User: The target is an HTH AsnC-type domain-containing protein. Its site is an exposed strand edge beside a helix.

Target sequence: MHVFDEFDHRLIAALREDGRAPVSKLAAILGVTRATVQKRLDRLLESGAVLGFTVRFRQDHDGSAIRAIMMVEVTGRSTTAVIKQLRGMPELHSLHTTNGTWDLIAEIHAPSLSDFDRVLREVRTIDGVLNSETSIMLSSV

Starting binder: SIRRDRIYIFDANGRLLATLVLPDPPGPEAEPEGSIELTLNEVPDPADKARVGRILLALLDDYGRDYPAYRAQVEAAKARVRRWLQ

How do they meet?

Expert: The binder's first strand pairs with that edge, while its helix lies against the target's helix. All structures and binding outcomes here are computed predictions, not measurements. Each variant is compared with the reference, the best design so far.

User: What does the replacement D66W do? Binder Asp66 forms salt bridges with target Arg121 and Arg124.

Expert: It is predicted to be neutral. Tryptophan rests against target Arg121, and that packing may offset the lost bridges.

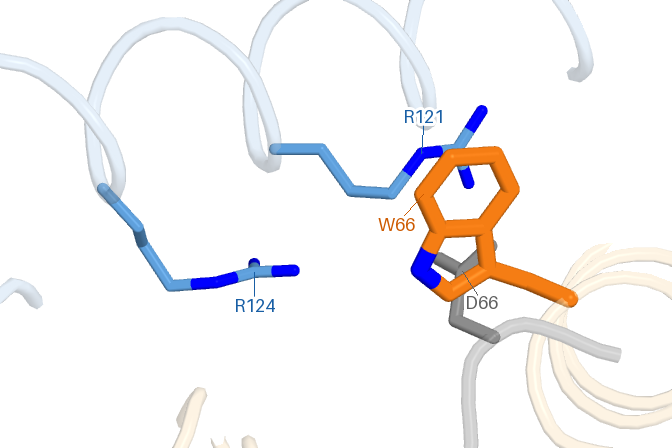
D66W with target Arg121 and Arg124, showing the old side chain in gray, the new in orange and target residues in blue. In every panel, a dashed line is a polar contact in that particular model; the description keeps to bonds found in a majority of the models.

User: And Y8R with A58S? Binder Tyr8, on the strand, touches target Glu133; Ala58, on the binder's helix, touches target Leu113.

Expert: The pair is predicted to improve binding and becomes the reference. Binder Arg8 forms a salt bridge with target Glu133, Ser58 adds a hydrogen bond to target Asp117, and binder Arg4 gains backbone pairing with target Ser132. Either replacement could be responsible.

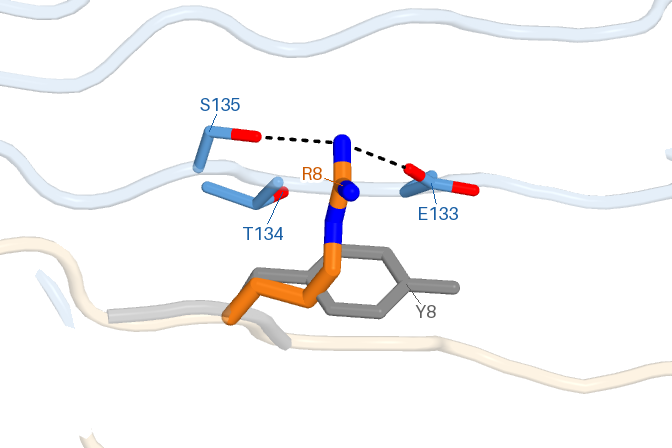
Y8R with target Glu133, Thr134 and Ser135.

User: What about A12S? This loop alanine only grazes target Ser139 and Val141.

Expert: Predicted binding is about the same. Serine just brushes target Leu138 and Ser140, so the position seems peripheral.

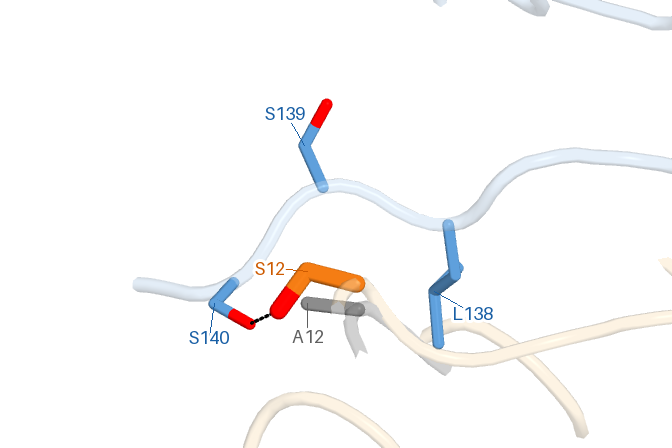
A12S with target Leu138, Ser139 and Ser140.

User: Binder Arg51 hydrogen-bonds to the target backbone at Gly63, Ala65 and Leu138, and leans on that leucine. How does R51Q fare?

Expert: It is level with the reference by the score. Glutamine keeps only the packing against target Leu138, suggesting those hydrogen bonds are dispensable.

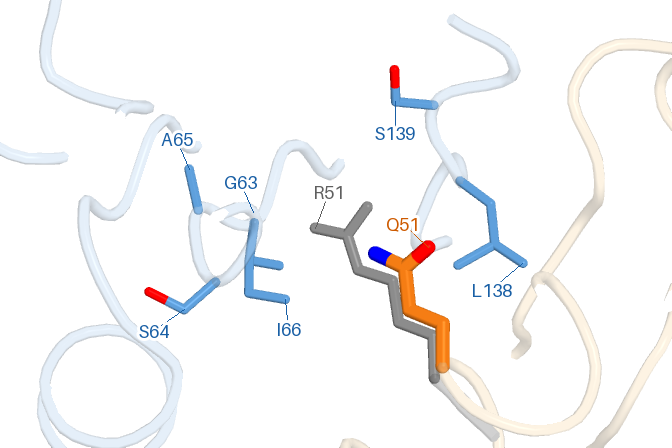
R51Q with target Gly63, Ala65 and Leu138.

User: And I9Q, where the strand's isoleucine sits against target Ile136 and Leu138?

Expert: This variant is predicted to bind far more weakly. Glutamine reaches the same residues, but burying a polar amide against hydrophobic side chains probably sacrifices hydrogen bonds to water without replacing them.

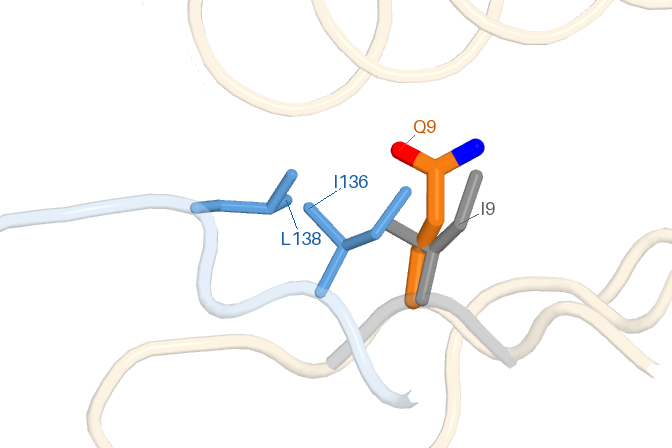
I9Q with target Ile136 and Leu138.

User: Binder Arg4 bonds through its backbone to target Asn131 and Ser132. What does R4Y do?

Expert: It is predicted to be neutral. Tyrosine retains both bonds and adds packing against target Asn131. The backbone appears to do the work here.

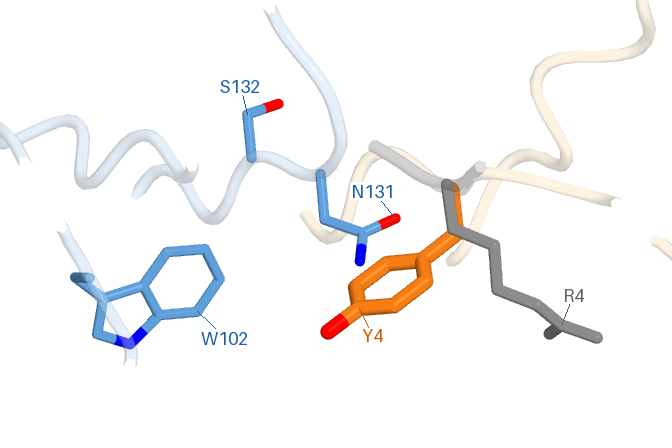
R4Y with target Trp102, Asn131 and Ser132.

User: What about R51N, at the arginine that contacts target Gly63, Ala65 and Leu138?

Expert: It is predicted to impair binding. Asparagine touches only target Leu138. Elsewhere, binder Arg4 and Ser58 lose their hydrogen bonds, though other contacts form. Since glutamine is tolerated, asparagine may be too short to pack as well.

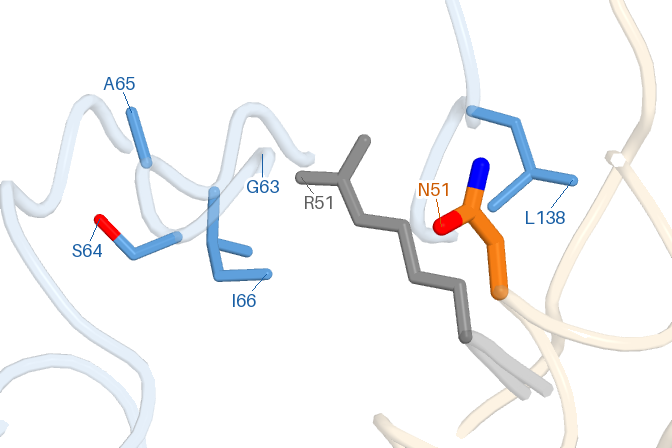
R51N with target Gly63, Ala65 and Leu138.

User: And D5Y with I9V? Binder Asp5 forms a salt bridge with target Arg124 and a hydrogen bond with target Ser132; binder Ile9 touches target Ile136 and Leu138.

Expert: Together they leave predicted binding about unchanged. Tyrosine packs against both of the aspartate's partners and bonds to target Arg124's backbone, while valine keeps the isoleucine's contacts. Staying hydrophobic may suffice at position 9, although the two effects could cancel.

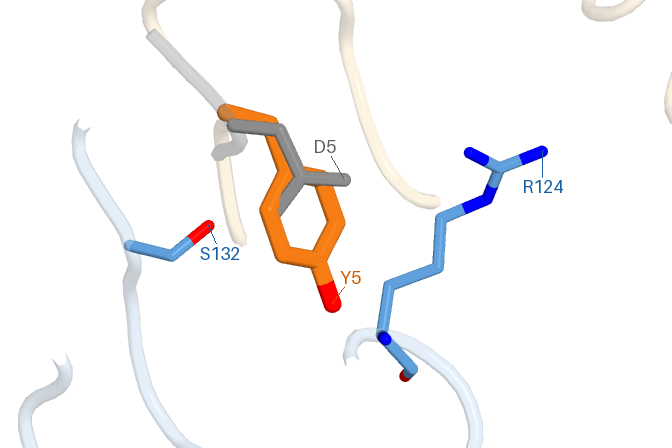
D5Y with target Arg124 and Ser132.

User: On the binder's helix, Ile55 nestles among target Ile66, Leu113 and Ile136. How does I55L compare?

Expert: It is inferior by the score. Of those three, leucine reaches only Leu113. The two side chains are equal in size, so isoleucine's branching probably fits this hydrophobic patch better.

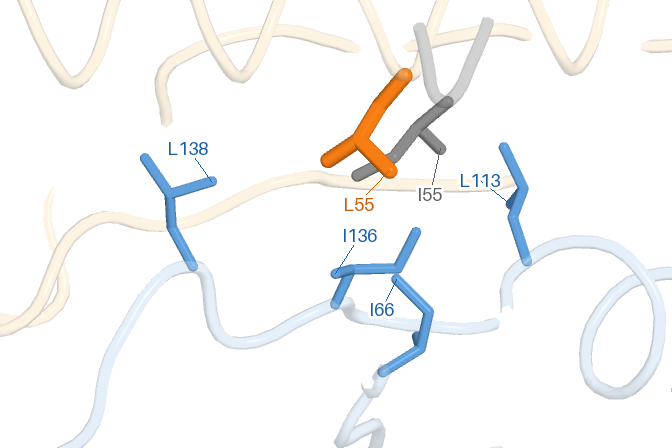
I55L with target Ile66, Leu113 and Ile136.

User: What about R8P? Binder Arg8 bridges to target Glu133 and pairs with the backbone of target Thr134 and Ile136.

Expert: The replacement is predicted to be neutral. Proline, lacking an amide hydrogen, loses the pairing with target Thr134, and the salt bridge goes too. Its ring lies against target Glu133 and Ser135, which may compensate.

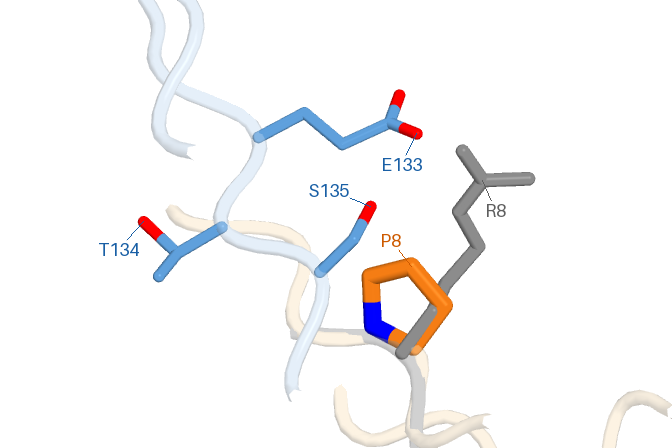
R8P with target Glu133, Thr134 and Ser135.

User: Binder Arg6 also bridges to target Glu133, and pairs with target Ser132 and Thr134. What does R6N do?

Expert: By the score, little changes. Asparagine preserves the backbone pairing and hydrogen-bonds to target Glu133, so a charge seems optional here.

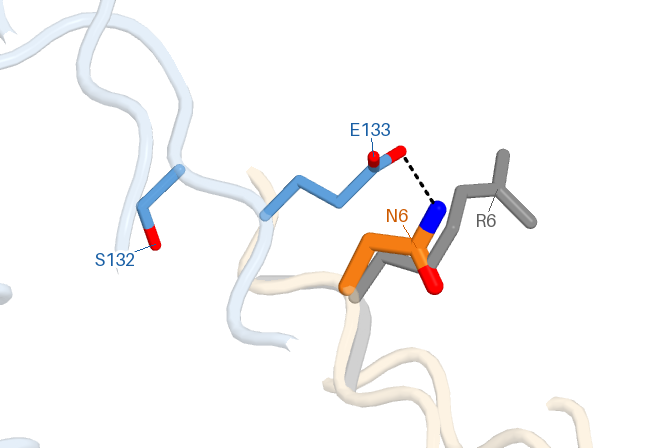
R6N with target Ser132 and Glu133.

User: And D5E, at the aspartate that contacts target Arg124 and Ser132?

Expert: This variant is predicted to bind more tightly and becomes the reference. Glutamate keeps the salt bridge to target Arg124 but drops the bond to Ser132, while binder Ile7 gains contact with target Leu120. The extra length may let the strand settle more comfortably.

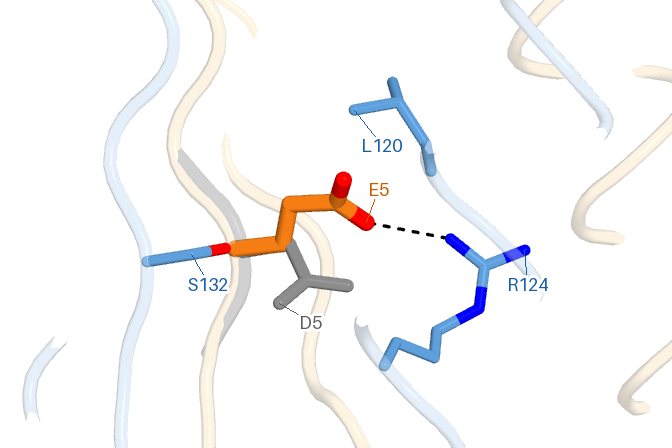
D5E with target Leu120, Arg124 and Ser132.

User: What about R51A? The arginine now bonds to the backbone of target Gly63 and Ala65 and touches target Leu138.

Expert: It is predicted to be deleterious. Alanine retains only the leucine contact. So does the tolerated glutamine, which suggests that side-chain length matters more than the hydrogen bonds.

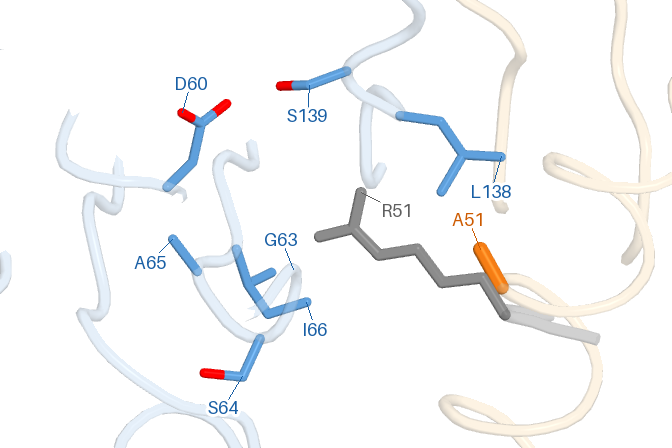
R51A with target Gly63, Ala65 and Leu138.

User: Binder Asp66 now lies against target Arg121 and bridges to target Arg124. How does D66E fare?

Expert: It is superior by the score and is carried forward. Glutamate keeps the same contacts, but the binder's N-terminus shifts: Ile2 packs against target Arg124 and Val129 and pairs with the latter's backbone, while binder Arg3 gives up its hydrogen bonds to both. The benefit may be indirect, as the local contacts do not explain it.

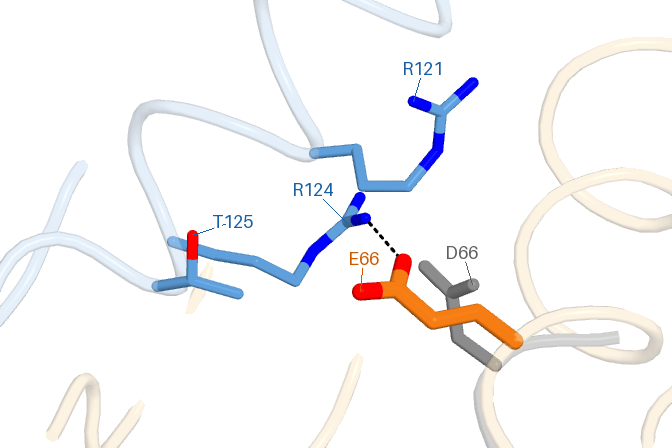
D66E with target Arg121, Arg124 and Thr125.

User: And D24I with L59I? Binder Asp24, in a loop, has no steady partner; binder Leu59 touches target Phe116.

Expert: The combination is predicted to be neutral. Binder Ile24 meets target Arg124, Ile59 moves to target Leu120, and binder Ile2 loses contacts. Gains and losses may balance.

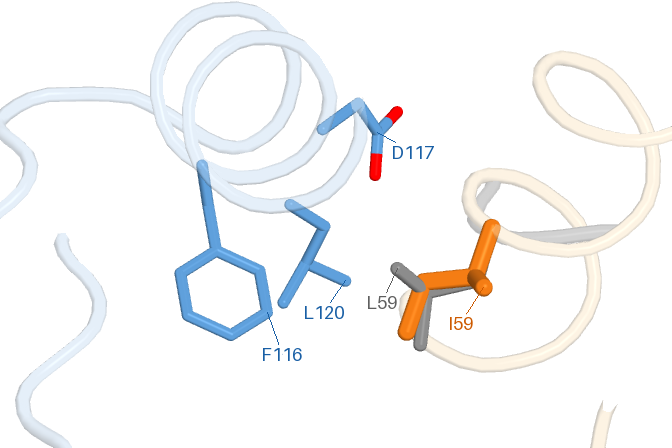
L59I with target Phe116, Asp117 and Leu120.

User: What does R54E do? This helix arginine only skims target Gly63 and Leu113.

Expert: It is predicted to impair binding. Glutamate rests on target Leu113, and binder Ile2 loses its hold on target Arg124 and Val129. Repulsion from nearby target Asp62 is possible, but the contacts give no clear cause.

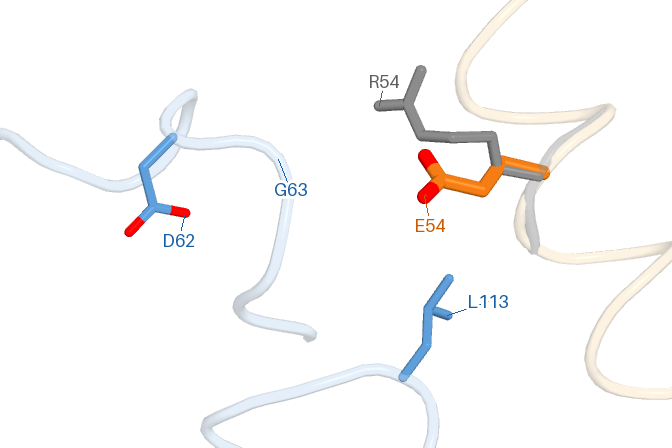
R54E with target Asp62, Gly63 and Leu113.

User: What about I2A with E66I? Binder Ile2 touches target Arg124, Val129 and Asn131; binder Glu66 touches target Arg121 and bridges to Arg124.

Expert: The pair is predicted to be strongly deleterious. Alanine has no steady contact, isoleucine loses the salt bridge, and binder Tyr63 and Tyr67 leave target Arg124. This variant cannot separate the two effects.

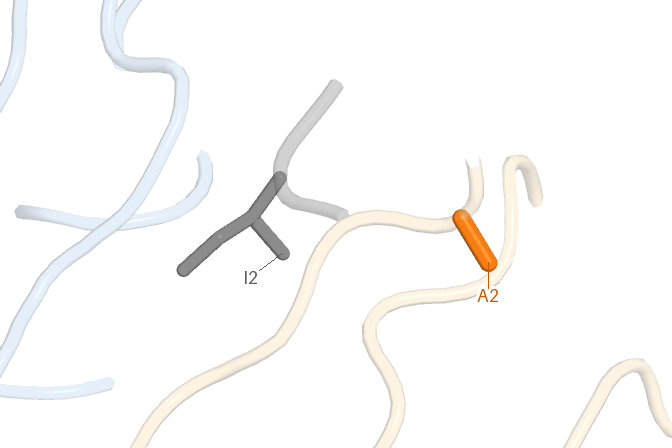
I2A, with the old binder laid onto the new pose and no target residue near enough to draw.

User: And I2G alone, at the isoleucine that contacts target Arg124, Val129 and Asn131?

Expert: It is predicted to bind far more weakly. Glycine finds no lasting partner, binder Arg3 loses its pairing with target Leu130, and the same two tyrosines leave target Arg124. With binder Glu66 intact, this suggests that a bulky side chain at position 2 anchors this end of the interface.

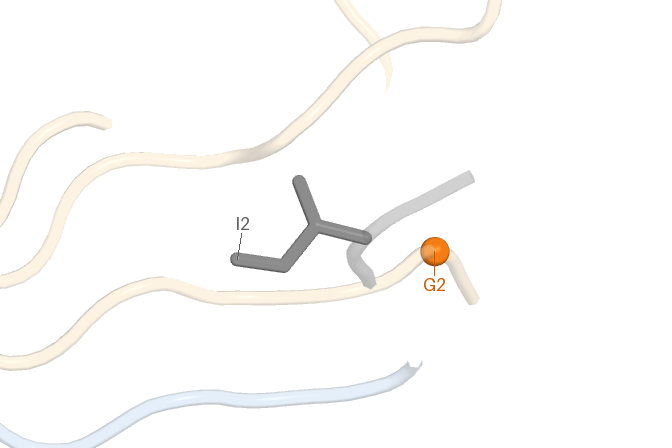
I2G, with the old binder laid onto the new pose and no target residue near enough to draw.

User: Binder Phe10 rests on target Ser135 and pairs with target Ile136 and Leu138. How does F10Y compare?

Expert: It is inferior by the score. Tyrosine keeps those contacts, while the distant binder Ile2 loses its own with target Arg124 and Val129. Nothing local explains the cost of the hydroxyl.

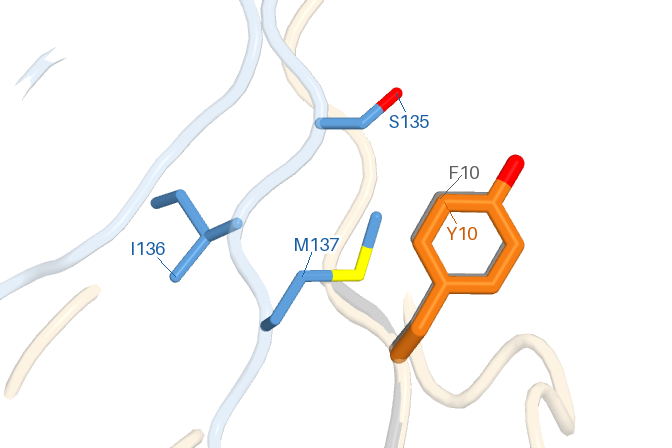
F10Y with target Ser135, Ile136 and Met137.

User: Which design is best overall?

Expert: The one carrying D5E, Y8R, A58S and D66E. It is predicted to bind far more tightly than the start, with a confidently modelled interface.

Its sequence: SIRRERIRIFDANGRLLATLVLPDPPGPEAEPEGSIELTLNEVPDPADKARVGRILLSLLDDYGREYPAYRAQVEAAKARVRRWLQ

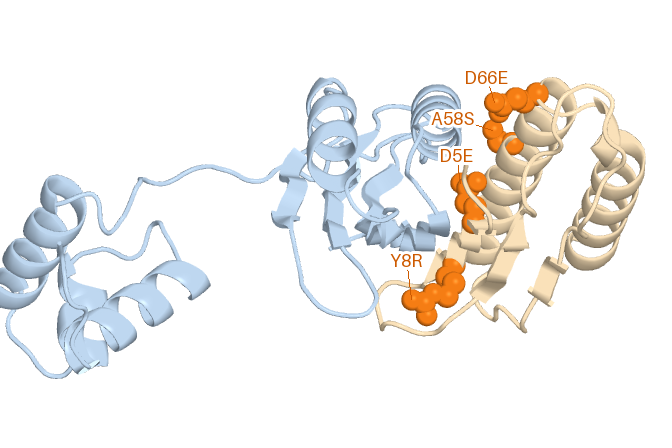
The whole complex, with the target pale blue, the binder pale orange and side chains that differ from the start as orange spheres.

User: What does this target want from a binder?

Expert: The predictions favor backbone pairing along target Val129 to Leu138, supported by well-fitted hydrophobic side chains: binder Ile9 against target Ile136 and Leu138, binder Ile55 among target Ile66, Leu113 and Ile136, and binder Ile2 beside target Val129. They prefer phenylalanine to tyrosine at binder position 10, and a long side chain, arginine or glutamine, at 51.

Facing target Arg124, they favor glutamate over aspartate at binder positions 5 and 66. Binder Arg8 and Ser58 are favored as a pair, facing target Glu133 and Asp117. Binder positions 4, 6, 8 and 12 each tolerate a replacement.

In the binder, the predictions argue against a polar residue at 9, a tiny one at 2, a short one at 51, leucine at 55 and glutamate at 54.